# A minibinder for a plant COQ10 START domain

The binder covers a largely hydrophobic surface formed by strands, helices and loops of the coenzyme Q-binding protein COQ10 START domain-containing protein from Mesangiospermae. Charged residues line the edges. The starting design has 78 residues and meets this surface with a first helix, a connecting loop and a long second helix. All structures and binding effects here are model predictions, and experiments might show otherwise.

Target sequence: NSSSRARARPALFSPAMEWQECSTEIEVDVPCSVAYQCYSERETIPQWMPFISTVKVLEDKPELSRWTLKYAILGRDVEFSWLARNMTPTKNQKIHWRSLEGLPNRGAVRFFPKSSSSCRVQLTVAYEVPEILTPVASVSSKRARI

Starting binder: NEEELEELEEELEELEEMEEELEEELRRMKGRKKVKGGGVKSHLLFMFEQVVKVFLKMVVVRSDIREVREEIRRLRRQ

Structure prediction before any mutation:
Amino acid sequence: NSSSRARARPALFSPAMEWQECSTEIEVDVPCSVAYQCYSERETIPQWMPFISTVKVLEDKPELSRWTLKYAILGRDVEFSWLARNMTPTKNQKIHWRSLEGLPNRGAVRFFPKSSSSCRVQLTVAYEVPEILTPVASVSSKRARI
Amino acid sequence: NEEELEELEEELEELEEMEEELEEELRRMKGRKKVKGGGVKSHLLFMFEQVVKVFLKMVVVRSDIREVREEIRRLRRQ
Repeated sequence: NSSSRARARPALFSPAMEWQECSTEIEVDVPCSVAYQCYSERETIPQWMPFISTVKVLEDKPELSRWTLKYAILGRDVEFSWLARNMTPTKNQKIHWRSLEGLPNRGAVRFFPKSSSSCRVQLTVAYEVPEILTPVASVSSKRARI
Repeated sequence: NEEELEELEEELEELEEMEEELEEELRRMKGRKKVKGGGVKSHLLFMFEQVVKVFLKMVVVRSDIREVREEIRRLRRQ
């Protein structure tokens, strides 16, 4: 394990490994504490985010949770899942995670005050694009070809 | 046969164009969004769904590109 080099300069001297990162923000008319609470209550997320079909927090390790996503897109039904580990959050400021199993992903939701009754919420998500495409999602419909 | 190869090569070109458009869409997502109406959960849903949709389209398109490339390679070996 050449961990010191990998830690200091990930991927500089390795074959091309690419994490695709997406970041976006939105303003909401509630304090940071309210917005933070919505996302922190992980098992309630399927109630308001319908493409997340299940979230199950592990009883013996509450930092771990299993997630399943289902979505119909480009004429296909896509389903994939992952086991996520939440790192220690900063209350009302940051919730962040990385996957341990399933689709490789990591991300953070950050909450910045704008006023006493509003905040800016930033989402950053990254996923790893493997050099060999390995199916990490279930696609139920086949490509339509002649 | 040659007609099948031509059709697959056209499909591959279309898929590669779709992939490029999706990569551009990912780049365009940066920046602050404002959504009229609705509560905090609907705003958060909008934010997450925009990212998830592009990601899932990319997964499907890249899977299709791989399948078409493999089929082209198989036909060219004959």

Each round makes one or more swaps in the parent, the best design so far. Swapped residues always belong to the binder.

## 1. E49→P

After E49→P, predicted affinity for the target is far lower. In the second helix, E49 lies against target F51 and Y71 and hydrogen-bonds to the tyrosine. Proline keeps only F51, and it probably also strains the helix, having no backbone NH to donate. The parent stays.

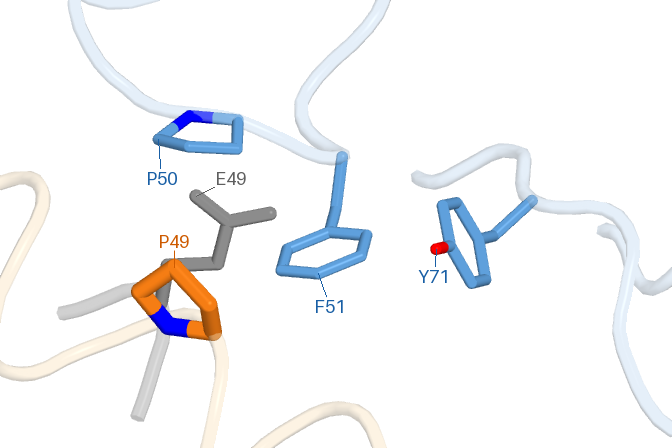
E49→P beside target P50, F51 and Y71, with the old side chain gray, the new one orange and target residues blue. Each close-up shows one of several predicted models, with close polar atoms joined by dashes; the text follows the consensus of the predictions, so the two can differ.

## 2. V40→S / L45→P / E49→I / E71→W

Of the parent and this variant, the better predicted binder is the parent, by a wide margin. S40 gives up most of valine's hold on target V28, V30 and A35. I49 loses the hydrogen bond to target Y71, and W71 the salt bridge to target R143. The binder settles differently, perhaps partly because proline now interrupts its second helix.

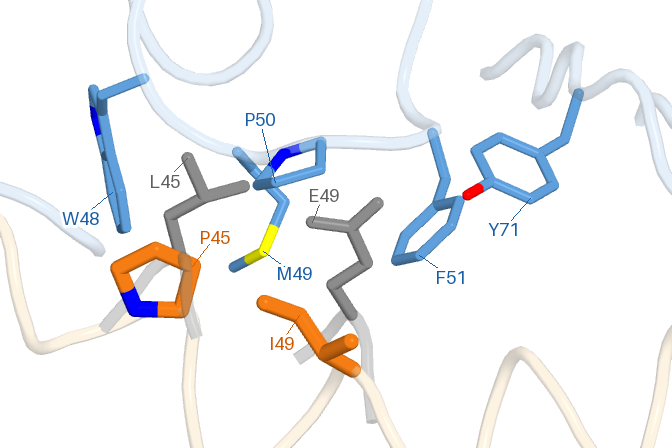
L45→P and E49→I with target W48, M49, P50, F51 and Y71.

## 3. M29→F / R32→E / K33→L / E49→D

This variant is predicted to be a weaker binder than the parent and is dropped. In the loop, R32 forms salt bridges with target E25 and E27, which glutamate cannot do. F29 loses the backbone hydrogen bond to target T24, although L33 now touches that residue. D49 has no stable partner. The charge reversal beside an acidic strand is a plausible but unisolated cause.

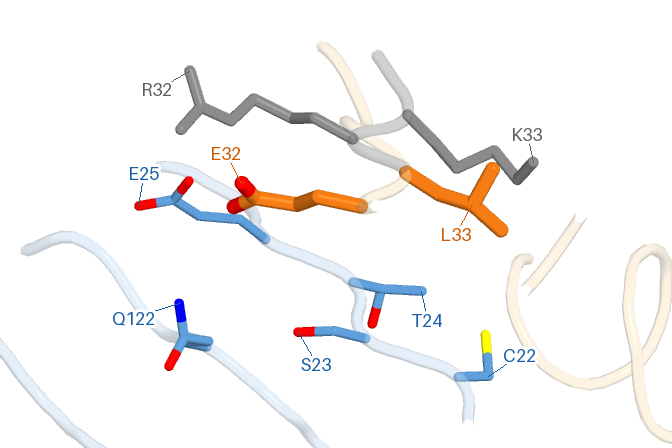
R32→E and K33→L along target C22 to E25, with the old binder laid onto the new pose.

## 4. E19→Y

Predicted affinity for the E19→Y variant goes up, making it the new parent. E19, in the first helix, has no lasting contact, whereas tyrosine rests against target E18 and hydrogen-bonds to it. Binder L26 and M58 also reach target Q20. The gain may come from extending the interface while removing a negative charge near an acidic residue.

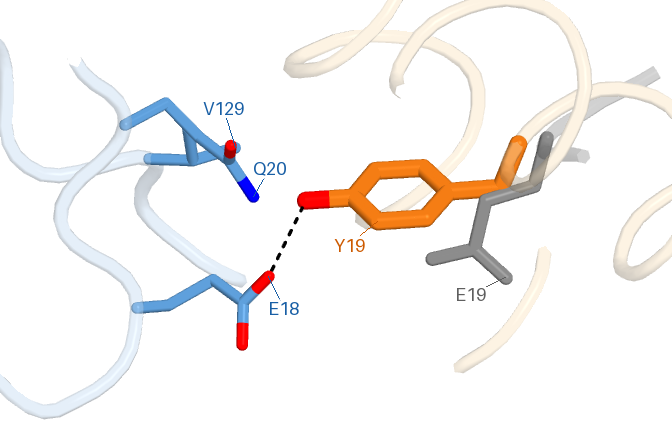
E19→Y with target E18, Q20 and V129.

## 5. L45→M / F55→L / R66→V / E67→P

This set is flagged as probably looser than the parent in the model, and is not kept. Binder F55 nestles among target L103, Y127 and V129; leucine keeps Y127 and adds V125 but leaves the others. M45 trades target P50 for W48, and V66 loses target I132. Either the smaller side chains or the proline in the second helix could be responsible.

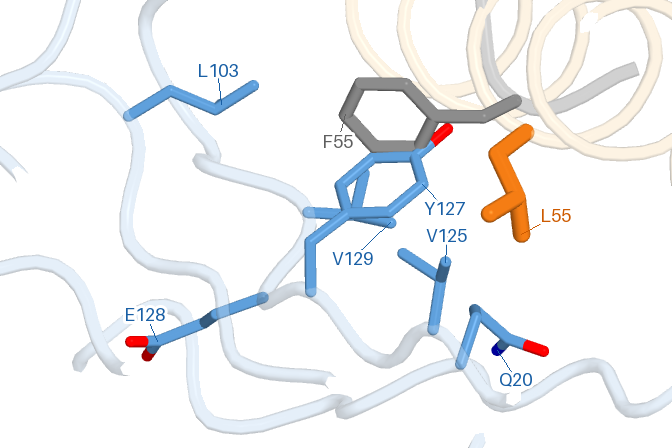
F55→L with target L103, V125, Y127 and V129.

## 6. G31→I / V35→P / L45→N / F48→E

With the parent as reference, computed affinity following these swaps increases, and all four carry forward. In the loop, I31 rests on target I26, which glycine does not reach, while P35 makes no steady contact. N45 leaves target M49, P50 and F51 for W48.

Like the phenylalanine it replaces, E48 lies against target Y39, M49 and L123, but it adds a hydrogen bond to Y39. That tyrosine's hydroxyl may make room for a polar group in an otherwise greasy patch. No swap can take the credit alone.

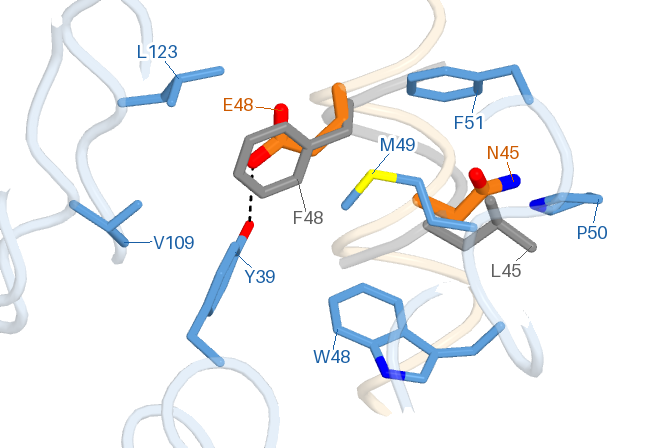
F48→E and L45→N with target Y39, W48, M49, F51 and L123.

## 7. E16→Q / E48→L / E49→D / D64→I

After these swaps, modelled affinity is lower, so the parent stands. L48 stays against target Y39 but cannot hydrogen-bond to it, and I64 replaces the salt bridge to target R76 with nonpolar contact. D49 keeps its bond to target Y71, and position 16 is out of contact either way. The result fits a useful polar bond at 48 without proving it.

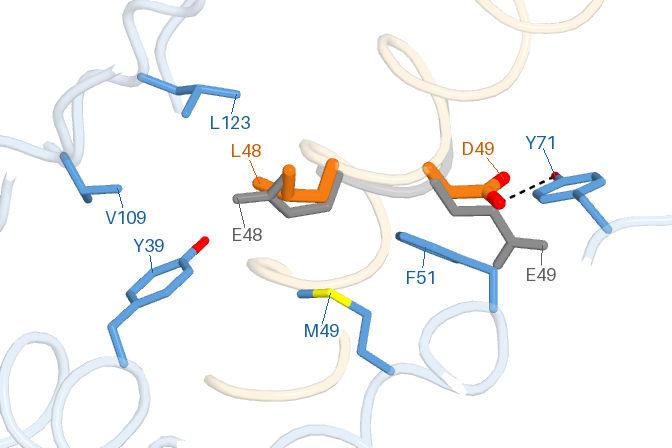
E48→L and E49→D with target Y39, M49, F51, Y71 and L123.

## 8. D64→Q

Between the parent and the D64→Q variant, neither is the better predicted binder, and the parent stays. Glutamine, late in the second helix, only grazes target R76. The aspartate's salt bridge therefore seems to add little, as is common for ion pairs that compete with water.

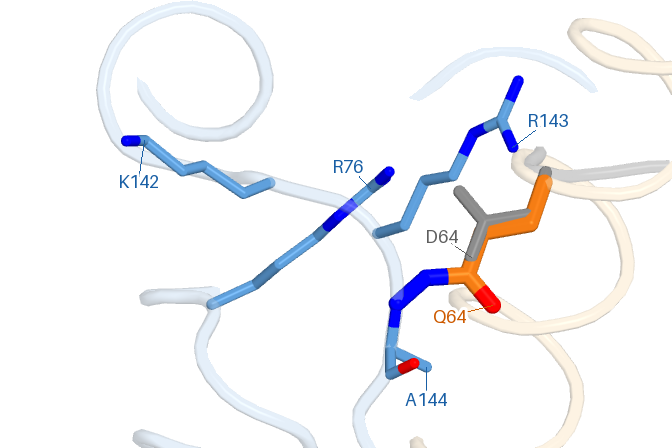
D64→Q with target R76 and R143.

## 9. K57→R

The K57→R variant is predicted to bind no differently from the parent and is not adopted. Both side chains lie across target I73 and L74. These nonpolar partners probably use the aliphatic stem that lysine and arginine share.

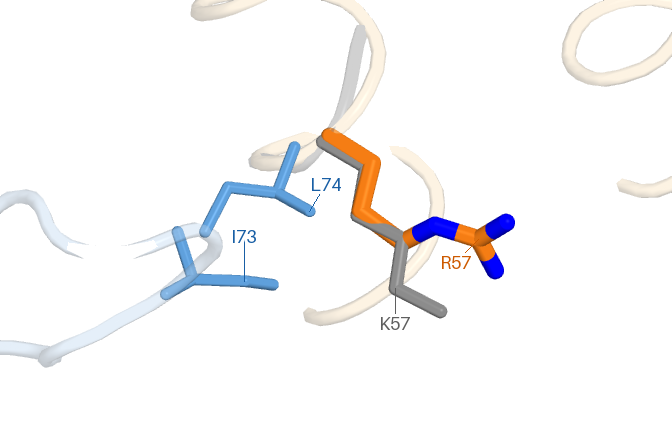
K57→R with target I73 and L74.

## 10. K34→I / K53→M / R66→M / E67→V

Predicted affinity for this variant stays about the same, as does the parent. I34, in the loop, loses lysine's salt bridge to target D29 and its hydrogen bond to the target's E27 backbone. M66 loses the salt bridge to target E131, M53 still covers target Y71 and I73, and V67 has no partner. These charges appear dispensable, though opposing effects could cancel.

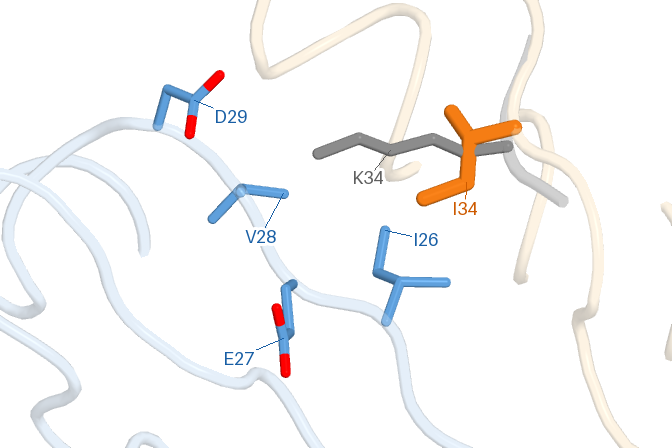
K34→I with target I26, E27, V28 and D29.

## 11. Y19→F / E23→D / E49→D / I65→E

The model flags this set as probably indistinguishable from the parent, which is retained. F19 moves from target F13 and E18 to V129, losing the hydrogen bond. D23 scarcely reaches target Q20, E65 leaves target F13, and D49 still bonds to target Y71. This suggests that the ring at 19 matters more than its hydroxyl.

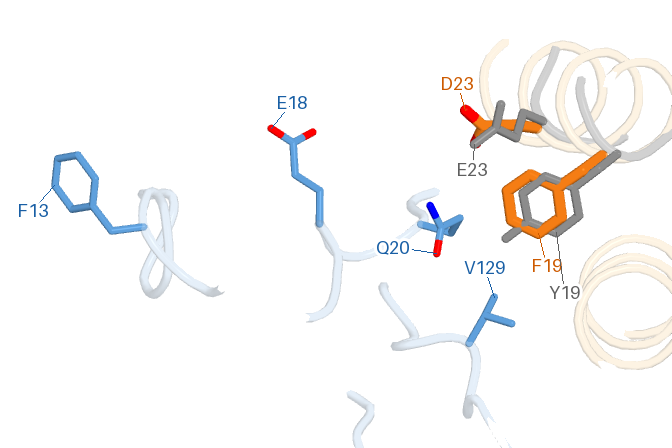
Y19→F and E23→D with target F13, E18, Q20 and V129.

## 12. Y19→E / H43→N / N45→H / E48→F

Following these swaps, predicted affinity decreases relative to the parent, and the variant is set aside. E19 loses tyrosine's contacts with target F13 and E18, and F48 gives up the hydrogen bond to target Y39. N43 sits closer to target I26 and V28, and H45 covers target M49, P50 and F51. That added packing apparently fails to offset the return to the starting residues at 19 and 48.

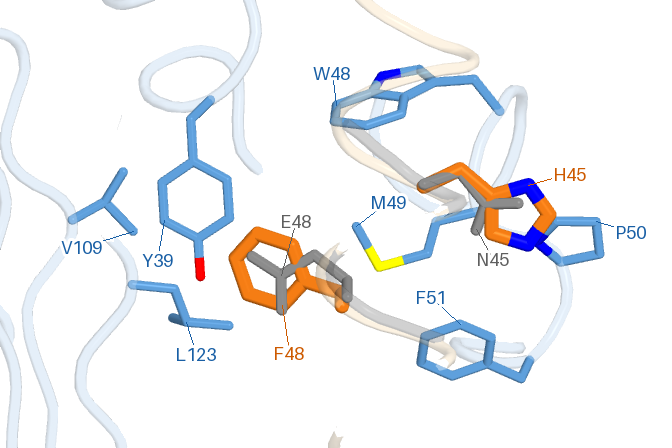
E48→F and N45→H with target Y39, W48, M49, P50 and F51.

## 13. L44→D

After L44→D, computed affinity is much lower, and leucine stays. Near the start of the second helix, L44 fills a pocket made by target C38, Y39, W48 and V121. Aspartate holds none of them, and the binder repositions. A short, charged side chain is probably too costly to bury here.

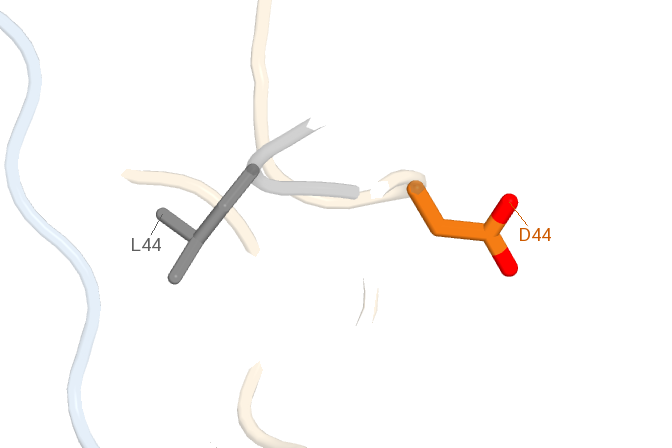
L44→D, with the old binder laid onto the new pose and no target residue close enough to draw.

## 14. V60→L

Of the parent and the V60→L variant, neither is predicted to bind better, so valine remains. Leucine keeps target L74 and R76 and also reaches I73, V78 and V139. Meanwhile, binder R66 loses its packing against target E131 and I132, which may offset the wider reach.

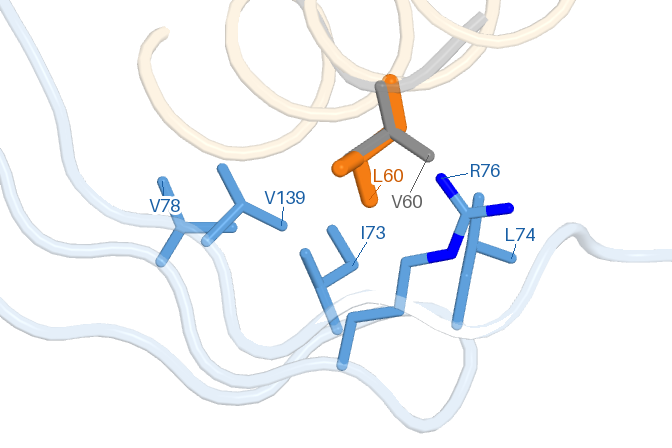
V60→L with target I73, L74, R76, V78 and V139.

## 15. D64→W

The D64→W variant is modelled as no different from the parent in binding and is not kept. Tryptophan exchanges the salt bridge to target R76 for contact with target L74 and R143, while binder S63 hydrogen-bonds to R76. Together with round 8, this points to a permissive position.

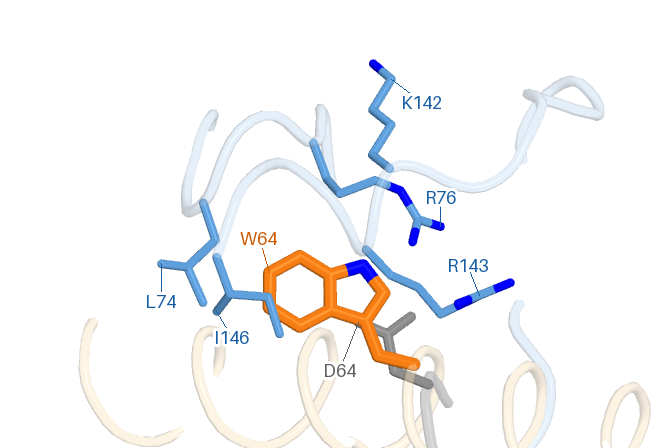
D64→W with target L74, R76 and R143.

## 16. M47→N

Predicted affinity for the M47→N variant goes down sharply, leaving the parent in place. Methionine stretches from the second helix across target T24, E25, I26 and L123. Asparagine hydrogen-bonds to T24 and still touches I26, but no longer reaches E25 or L123. The new bond seems a poor substitute for a long nonpolar side chain covering these strands.

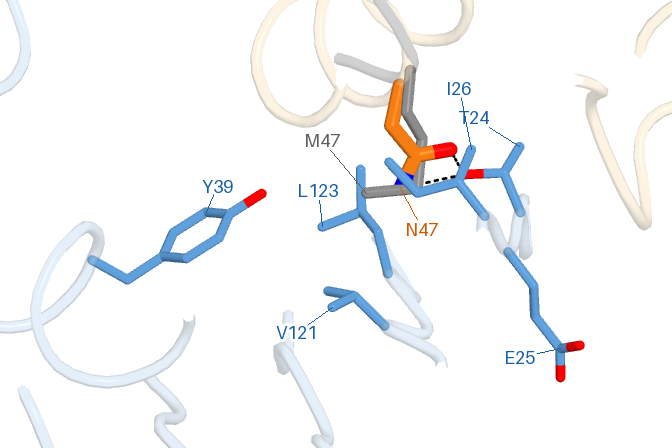
M47→N with target T24, E25, I26 and L123.

## 17. R62→A

R62→A is flagged as probably level with the parent in predicted binding, and the parent stays. Arginine hydrogen-bonds to the target backbone at F13, S14 and V129, while alanine merely touches target P15. The contacts do not explain why so much can be lost so cheaply.

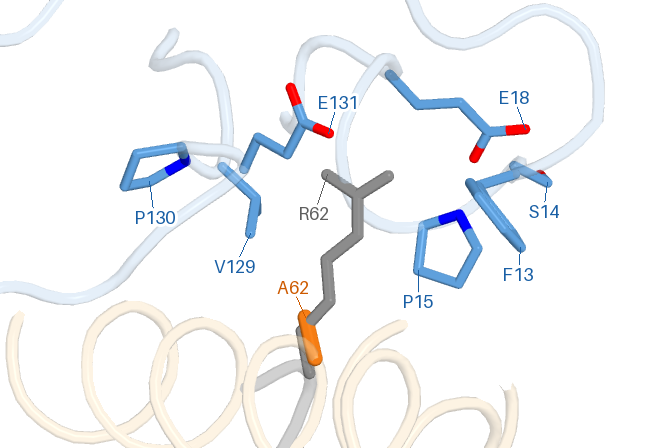
R62→A with target F13, S14, P15, V129 and E131.

## 18. L44→W / E49→I / F55→M / S63→K

Against the parent, modelled affinity following these swaps decreases steeply, and they are discarded. W44 leaves target C38 and V121 for M49 and L123, and the binder shifts, suggesting that the ring overfills the pocket. I49 loses target Y71, M55 keeps only target Y127, and K63 brings a positive charge near target R76. Any of these could contribute.

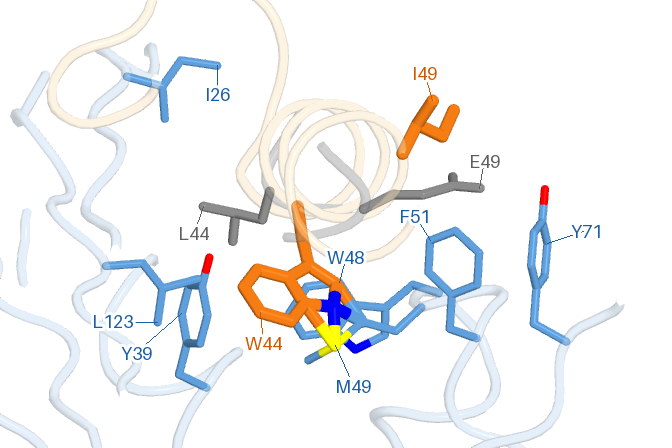
L44→W and E49→I with target Y39, W48, M49, F51, Y71 and L123.

## What this target wants

The best design comes from round 6 and carries E19→Y / G31→I / V35→P / L45→N / F48→E. It is predicted to bind better than the starting design, with a confidently modelled interface.

Final binder: NEEELEELEEELEELEEMYEELEEELRRMKIRKKPKGGGVKSHLNFMEEQVVKVFLKMVVVRSDIREVREEIRRLRRQ

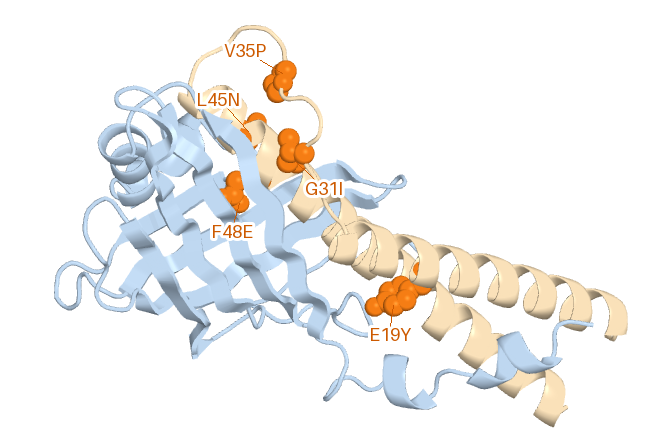
The final complex, with the target pale blue, the binder pale orange and side chains that differ from the start as orange spheres.

The predictions most clearly favor hydrophobic anchors on the binder's second helix: leucine at 44, in the pocket beside target Y39 and W48, and methionine at 47, across target I26 and L123. They also favor an aromatic ring at binder position 19, near target E18.

With less certainty, because the evidence comes mostly from combined swaps, they favor glutamate at 48 facing target Y39, an acidic residue at 49 that reaches target Y71, and phenylalanine at 55 against target Y127. Binder positions 57, 60, 62 and 64 tolerate the swaps tried, and extra contacts there bring no predicted gain.

The predictions argue against short polar side chains at 44 or 47, proline within the second helix and, more tentatively, a bulky ring at 44 or a negative charge facing target E25 and E27.